# Side-chain replacements in a nanobody against a Hymenobacter PsbP-domain protein

The target was a PsbP C-terminal domain-containing protein from Hymenobacter, or possibly one domain of it.

Target sequence: MIRLLCLFLLLLPLGARAQIEPEGPLQWVRLPQYQLQYHVPADWTPVRQITDSSLVVTYFNPDHTLRFVAGKVQNAAARTTPAEALAQLARQYGVTPPPPVPAAYDGVQFLETAGTGRLDGQPQRYQALAAEHRGHLLLVYITGAPEVFVAHQAEVQRILHSMRTYRGRGR

Starting nanobody, numbered sequentially rather than by an antibody scheme: EVQLVESGGGLVQPGGSLRLSCAASGGTIFTFPTGWFRQAPGKEREFVAAILQLFGVIAYADSVKGRFTISADNSKNTAYLQMNSLKPEDTAVYYCAKGGYRNGIDWGQGTLVTVSS

Modelled complex:
Amino acid sequence: MIRLLCLFLLLLPLGARAQIEPEGPLQWVRLPQYQLQYHVPADWTPVRQITDSSLVVTYFNPDHTLRFVAGKVQNAAARTTPAEALAQLARQYGVTPPPPVPAAYDGVQFLETAGTGRLDGQPQRYQALAAEHRGHLLLVYITGAPEVFVAHQAEVQRILHSMRTYRGRGR
Amino acid sequence: EVQLVESGGGLVQPGGSLRLSCAASGGTIFTFPTGWFRQAPGKEREFVAAILQLFGVIAYADSVKGRFTISADNSKNTAYLQMNSLKPEDTAVYYCAKGGYRNGIDWGQGTLVTVSS
Repeated sequence: MIRLLCLFLLLLPLGARAQIEPEGPLQWVRLPQYQLQYHVPADWTPVRQITDSSLVVTYFNPDHTLRFVAGKVQNAAARTTPAEALAQLARQYGVTPPPPVPAAYDGVQFLETAGTGRLDGQPQRYQALAAEHRGHLLLVYITGAPEVFVAHQAEVQRILHSMRTYRGRGR
Repeated sequence: EVQLVESGGGLVQPGGSLRLSCAASGGTIFTFPTGWFRQAPGKEREFVAAILQLFGVIAYADSVKGRFTISADNSKNTAYLQMNSLKPEDTAVYYCAKGGYRNGIDWGQGTLVTVSS
């Protein structure tokens, strides 16, 4: 048994061989105004919008327990910053806005924060990024029930940190 | 539990104005699309207008652009539809609609708008 397990691990090293296929079933979610794109798993589906969503995209995972939201903040006050956008989001969850942490993805400077609070009376956790990019304020986040969020933390990180620039065609 | 209460419907002459309100409880309107659909007798429910405050996004059906204005007051958790230059074809039951943390739509009870001479 131990030798068979070692042979199995050597033939199919989980860390190396699994990471070779991280982009199997995925789709690109594009934000053309920023020339930015994200990897979202192919089995995540867009929400039927009741707004014109060319500026904001929303996707659910298959069991509708996680929601990805990304878009441009329109009509922001003249001095609305990435930190203020994250603070506004935190307040909707009833979370005291924590100090955001700087992060860079593909050369774009983001602020990042996370929180656990309530949304529509339900416990919800979120992780969010905001940036000013090409003269526009971007807000991106994933949210869901806290236990679901934690159970899928690696996938959440992979989606949020998958941001890449593009030049009208996929690279 | 999310509840949506519409008000402001009534009878108005062509060219008149009405303002509809949708007060939400048990859920915030700021982070979710919130808006209005309408249903005339014998017709399917159709989109009118929606707002997503978090992103400042507003959308209108082509038939109401320039005549209707959607807005929201986050401090009252209430959305508004200002309807100007009303026409007989605007006659319908108007329903407030709100997205939520689940994939689905919460609906109000409806308020009747009648535009007639």

All structures and binding effects were predicted computationally, and none was measured.

## CDR2 and its CDR1 neighbours

The first candidate put leucine in place of Thr28, isoleucine in place of Leu52, methionine in place of Leu54 and tryptophan in place of Phe55. In the starting binder, the initial reference, Thr28 of CDR1 hydrogen-bonded to target Gln92 and Asp120. The other three, in CDR2, covered a hydrophobic target patch including Val56, Val69, Val73, Leu139 and Tyr141.

The combination was likely a large setback and was dropped. It could not be placed reliably on the target. Tryptophan may have been too bulky for the patch, but no single replacement could be blamed.

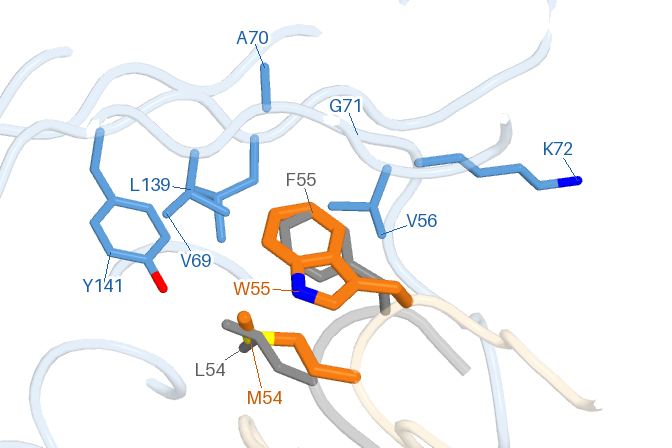
Tryptophan in place of Phe55 and methionine in place of Leu54 (old side chains gray, new orange), with target Val56, Val69, Leu139 and Tyr141 (blue). The close-ups each come from a single predicted structure, whose polar contacts are dashed; only those that persist from model to model count as bonds in the text.

Threonine was examined in place of Gly56, a CDR2 residue whose backbone hydrogen-bonded to target Asn75. The predicted call was reduced binding, so glycine stayed. Threonine lay against target Gln74 and bonded to its backbone, and binder Ile105 gained contact with target Ile50. These gains apparently did not repay the loss of the Asn75 bond.

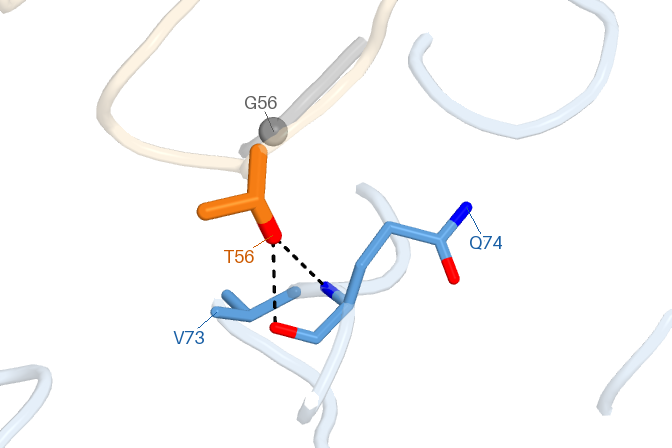
Threonine in place of Gly56, with target Val73 and Gln74.

Alanine in place of Gly56 added only a methyl group at the same site beside target Asn75. In summary, it was a predicted setback and was discarded. Alanine touched target Gln74 but also lost the Asn75 bond, probably a poor trade for so small a contact.

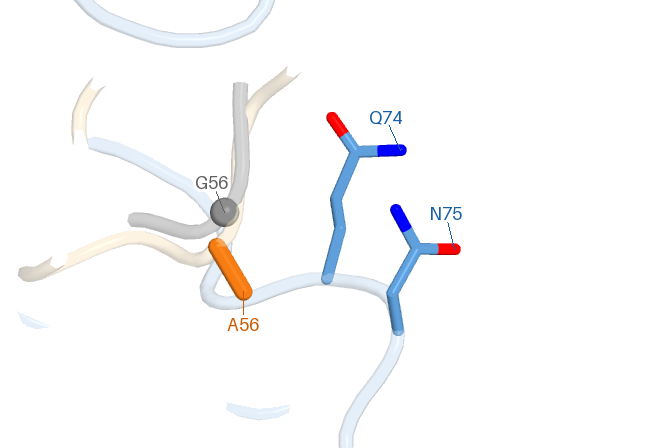
Alanine in place of Gly56, with target Gln74 and Asn75.

Glycine in place of Phe55 removed the ring that rested on target Val56, Val69, Ala70, Gly71, Val73, Leu139 and Tyr141. This was likely a setback, and the reference stood. The binder adopted a different pose, with Gly55 only grazing target Ala114, Gly115 and Arg125, which suggested that the ring had anchored CDR2 on its patch.

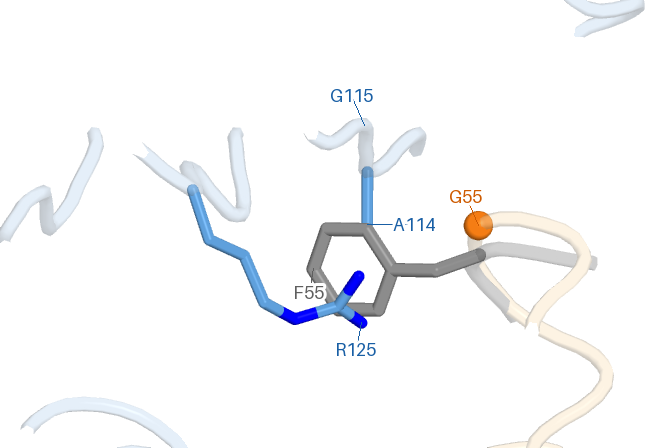
Glycine in place of Phe55, with the old binder laid onto the new pose near target Ala114, Gly115 and Arg125.

In CDR1, lysine was examined in place of Gly27, which had only brushed target Asp120. The prediction was essentially unchanged binding, and glycine was retained. Lysine stayed at the fringe of target Gln92 and Asp120 without forming a salt bridge. Elsewhere, binder Thr28 rearranged its contacts, Ile105 met target Ile50 and binder Lys98 lost its salt bridge to target Asp120, so gains and losses may have cancelled.

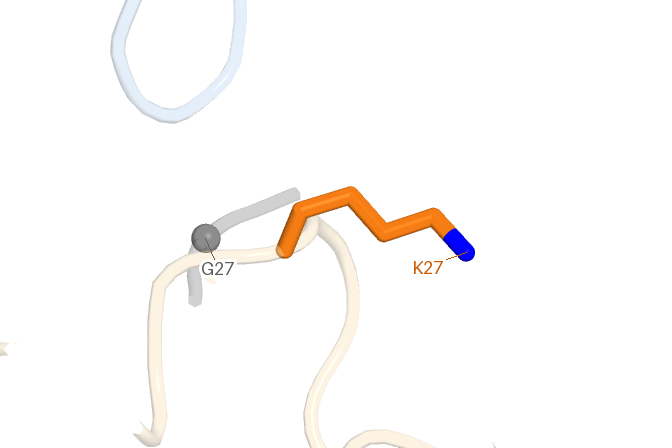
Lysine in place of Gly27, with the old binder laid onto the new pose.

Phenylalanine in place of Leu54 enlarged the CDR2 side chain that sat against target Leu139 and Tyr141. The computed verdict was a large setback, and leucine stayed. No dependable pose emerged. Since both residues are hydrophobic, the likely problem was shape: a rigid ring may not fit where branched leucine did.

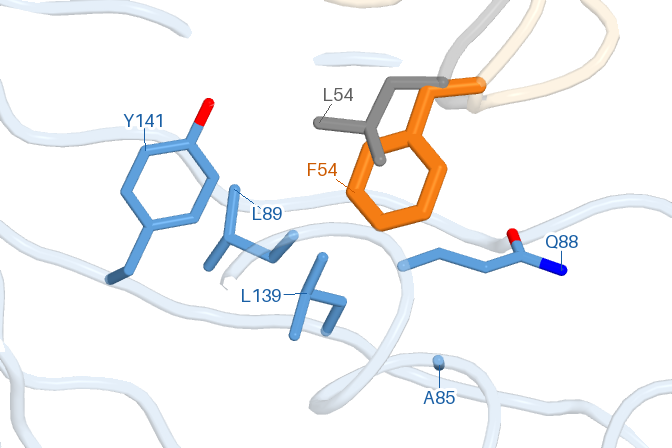
Phenylalanine in place of Leu54, with target Gln88, Leu89, Leu139 and Tyr141.

Arginine in place of Gly56 brought a long, charged side chain to the position that bonded to target Asn75. It was likely an improvement and became the reference. Like threonine and alanine, arginine gave up that bond, but it lay along target Val73 and Gln74 and hydrogen-bonded to Thr80. Its reach probably earned compensation that the short side chains could not.

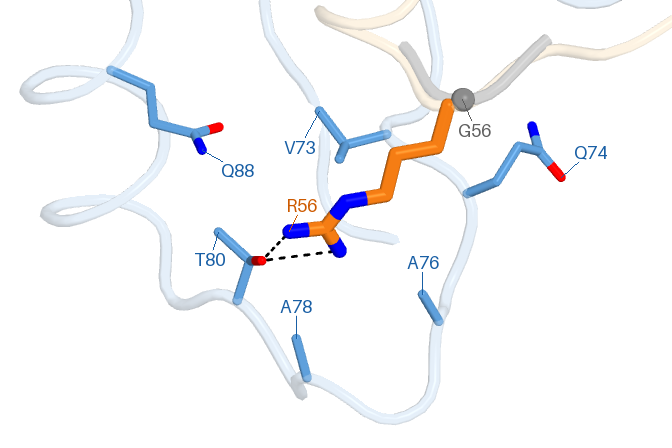
Arginine in place of Gly56, with target Val73, Gln74 and Thr80.

Isoleucine was then examined in place of Val57, a CDR2 residue touching target Leu55. The predicted call was no real effect on binding, leaving the reference unchanged. The extra carbon extended the contact to target Val56, apparently too small a gain to matter alone.

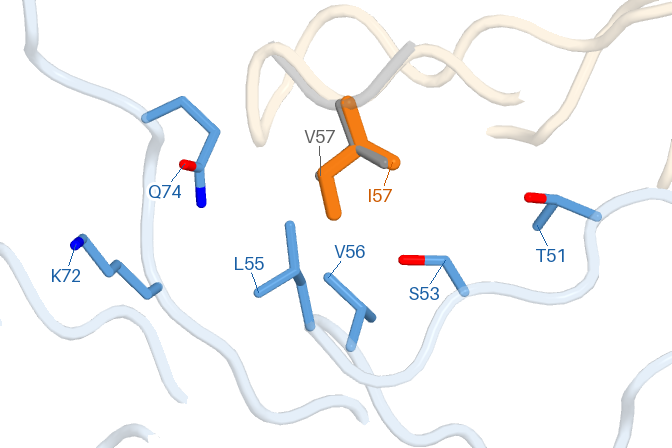
Isoleucine in place of Val57, with target Leu55 and Val56.

## Contacts across the three loops

The next candidate combined tryptophan in place of Gln53, glycine in place of Arg56, and asparagine in place of both Gly100 and Arg102. Gln53 had no stable partner, whereas Arg56 engaged target Val73, Gln74 and Thr80. The two CDR3 residues lightly touched target Arg67 and Phe60, respectively.

In summary, the set was a predicted setback and was not kept. The pose shifted, Trp53 and Asn102 found no lasting contacts, and Gly56 and Asn100 made only faint ones. Despite some gains elsewhere, binder Phe32, Pro33 and Val57 lost packing, and binder Asp106 approached the like-charged target Asp120. Undoing the favorable Arg56 probably contributed.

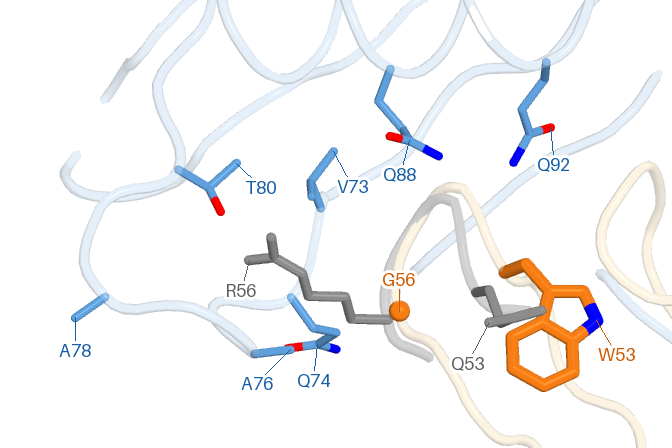
Glycine in place of Arg56 and tryptophan in place of Gln53, with target Val73, Gln74, Thr80 and Gln92.

Another candidate carried isoleucine in place of Thr31, tyrosine in place of Leu52, isoleucine in place of Val57 and asparagine in place of Gly100. The old residues had touched target Gln92, Val56, Leu55 and, faintly, Arg67, respectively.

Together they were likely an improvement, and all four entered the reference. Ile31 added target Leu119, Tyr52 stayed on target Val56, and Ile57 reached that valine too. The Asn100 backbone hydrogen-bonded to target Arg67, which also gained a bond from binder Asn103. Broader hydrophobic coverage and the new bonds plausibly helped, but credit could not be divided: Ile57 had been neutral alone, and Asn100 had appeared in a losing set.

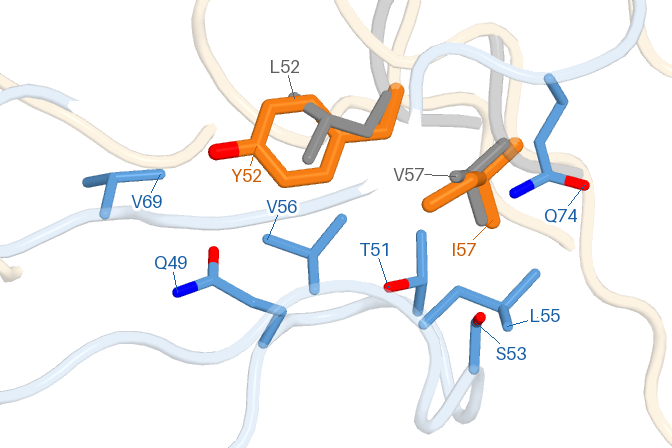
Isoleucine in place of Val57 and tyrosine in place of Leu52, with target Thr51, Leu55 and Val56.

Leucine was examined in place of Phe55, whose ring covered target Val56, Val69, Gly71, Val73 and Leu139 while its backbone bonded to that of Gln74. The prediction was greatly reduced binding, so phenylalanine remained. The candidate had no trustworthy pose. Together with the glycine result, this suggested that the patch needed the ring's size and flat shape as well as its hydrophobicity.

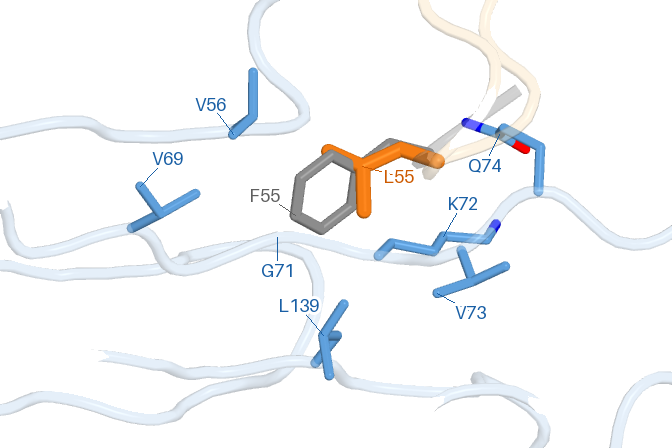
Leucine in place of Phe55, with target Val56, Val69, Val73 and Leu139.

A further candidate put tyrosine in place of Phe30, proline in place of Tyr52, serine in place of Asn100 and tyrosine in place of Asn103. Phe30 had rested on target Gln88 and Gln92, and Tyr52 on target Val56. Both asparagines had bonded to target Arg67, with Asn103 also engaging target Phe60 and His64.

The computed verdict was a large setback, and the set was discarded. With no reliable placement, contacts could not explain the result. Proline may have distorted the base of CDR2, although it was never tested alone.

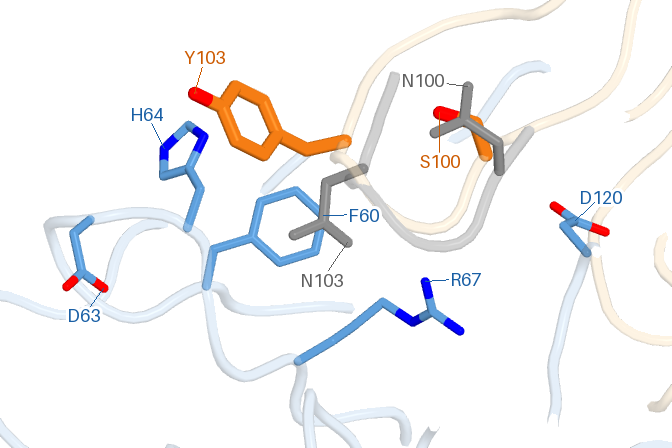
Tyrosine in place of Asn103 and serine in place of Asn100, laid onto the earlier design's pose near target Phe60, His64 and Arg67.

## CDR3 and CDR1 around target Arg67 and Asp120

Isoleucine in place of Tyr101 altered a CDR3 residue lying against the target loop residues Asp120, Gln122 and Gln124. This was likely an improvement and was carried forward. Isoleucine kept target Gln122 and met Leu119, while binder Phe30 lost touch with target Gln88. A branched aliphatic side chain may have suited the loop's leucine better than tyrosine had.

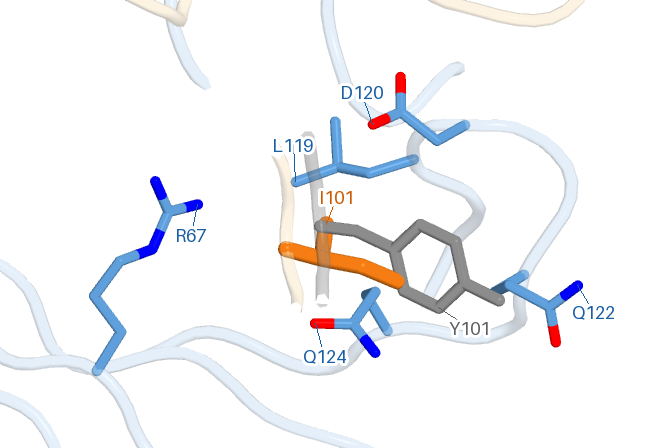
Isoleucine in place of Tyr101, with target Leu119, Asp120, Gln122 and Gln124.

Aspartate in place of Phe32 was examined together with glycine in place of Asn103. In this reference, Phe32 of CDR1 leaned on target Asp120, and Asn103 of CDR3 on target Val47 and Phe60. The predicted call was enhanced binding, and the pair joined the reference.

Asp32 formed a salt bridge with target Arg67, although it also sat near the negative Asp120, and Gly103 merely skimmed the surface. Binder Phe30 regained target Gln88, while binder Thr28 lost its backbone bond to Asp120. The salt bridge was a plausible source of the gain, but glycine might also have relaxed CDR3, and the effects were not separated.

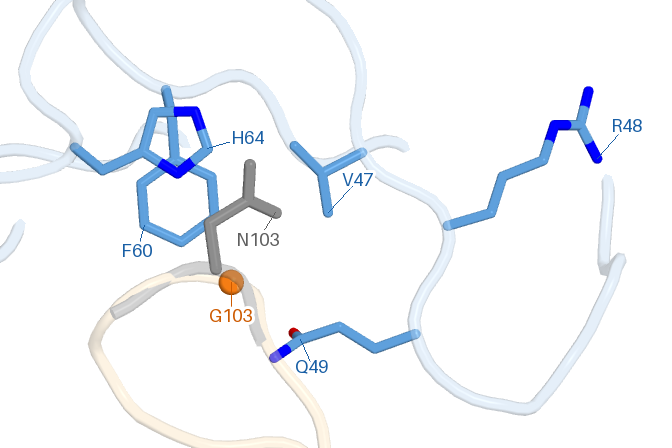
Glycine in place of Asn103, with target Val47, Gln49, Phe60 and His64.

Arginine in place of Lys98 changed the CDR3 partner in a salt bridge with target Asp120. In summary, the change was predicted to be neutral, and lysine stayed. Arginine made the same bridge, suggesting that the positive charge mattered more than the group carrying it.

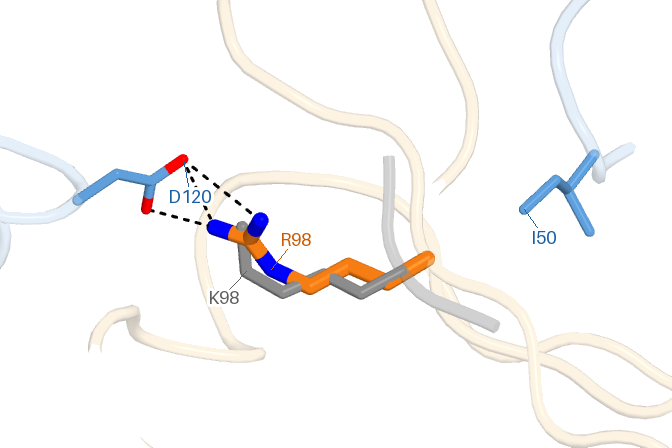
Arginine in place of Lys98, with target Ile50 and Asp120.

Lysine in place of Arg102 affected a CDR3 residue that hydrogen-bonded to the backbone of target Asp63 and His64. It likely made little difference and was not adopted. Only the bond from the binder's own backbone to His64 persisted, so the arginine side-chain bonds had probably contributed little.

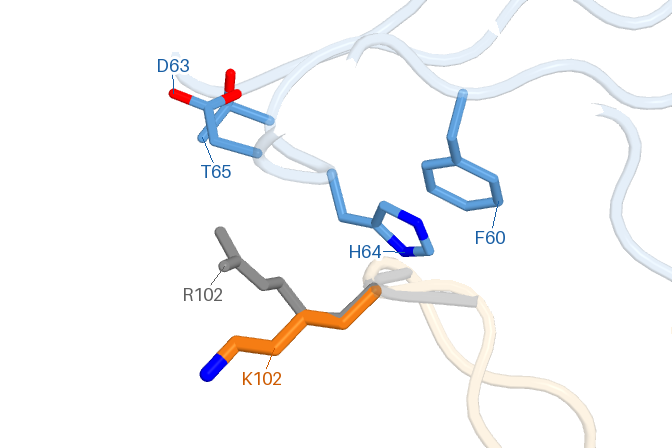
Lysine in place of Arg102, with target Asp63 and His64.

Proline in place of Thr28 was examined with leucine in place of Ile31 and valine in place of both Ile57 and Ile101. Thr28 had bonded to target Gln92, and Ile31 had nestled among target Leu89, Gln92, Tyr93 and Leu119. Ile57 had touched target Leu55 and Gln74, and Ile101 target Leu119, Asp120, Gln122 and Gln124.

The prediction was reduced binding, and the reference held. Pro28 met target Gln92 and Leu119 without the hydrogen bond, Leu31 lost target Leu89, and Val57 lost target Gln74. Val101 left its target loop, and the salt bridge from binder Lys98 disappeared. Several small losses probably added up.

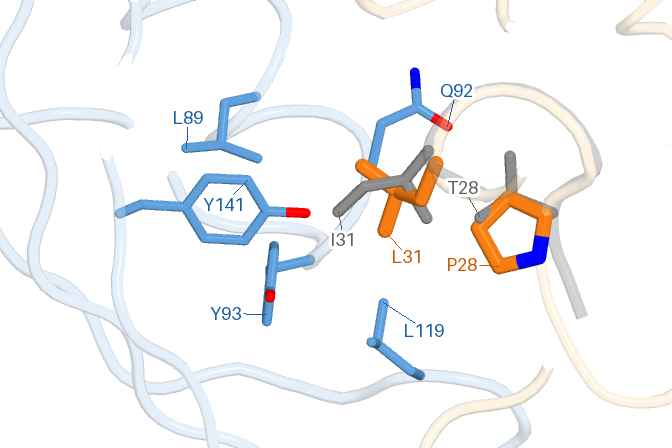
Leucine in place of Ile31 and proline in place of Thr28, with target Leu89, Gln92, Tyr93 and Leu119.

Serine in place of Gly99 added a hydroxyl where CDR3 had grazed target Gln49 and Ile50. The computed verdict was a neutral change, and glycine was kept. Serine hydrogen-bonded to Gln49, and binder Ala50 and Tyr52 gained contacts with target Ile50 and Thr51. The new bond may only have replaced bonds to water.

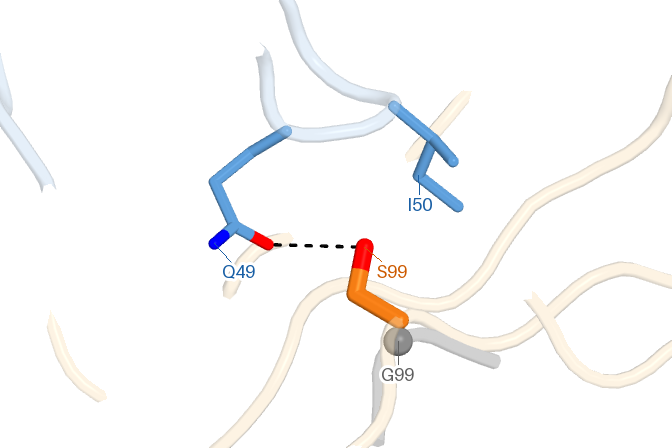
Serine in place of Gly99, with target Gln49 and Ile50.

## The interface as a whole

The best design carried Ile31, Asp32, Tyr52, Arg56, Ile57, Asn100, Ile101 and Gly103. It was predicted to bind far better than the starting nanobody, and its interface was modelled with confidence.

Best design: EVQLVESGGGLVQPGGSLRLSCAASGGTIFIDPTGWFRQAPGKEREFVAAIYQLFRIIAYADSVKGRFTISADNSKNTAYLQMNSLKPEDTAVYYCAKGNIRGGIDWGQGTLVTVSS

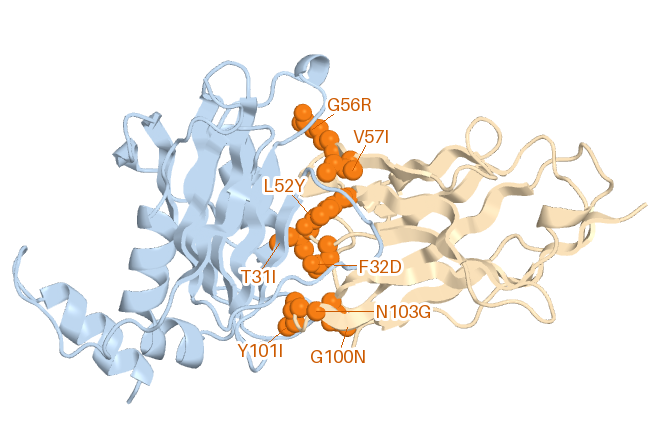
The whole final complex, with the target pale blue, the binder pale orange and side chains that differ from the start as orange spheres.

The predictions most clearly favored a closely fitted hydrophobic pair in CDR2: Phe55 on the target patch around Val56, Val69, Val73 and Leu139, and Leu54 against target Leu89, Leu139 and Tyr141. Beside them, they favored arginine at binder position 56, long enough to reach target Thr80. In CDR3 they preferred isoleucine to tyrosine at position 101, against target Leu119 and Gln122.

With support only from combined replacements, they also favored binder Ile31 against the target helix around Gln92, Tyr52 on target Val56, and Asp32 opposite target Arg67, along with binder Asn100 and Gly103. Either lysine or arginine served at binder position 98, facing target Asp120, and at position 102.

The predictions argued against glycine or leucine at binder position 55, phenylalanine at 54, and short side chains such as alanine or threonine at 56. Added contacts alone, as at positions 57 and 99, were not enough to improve predicted binding.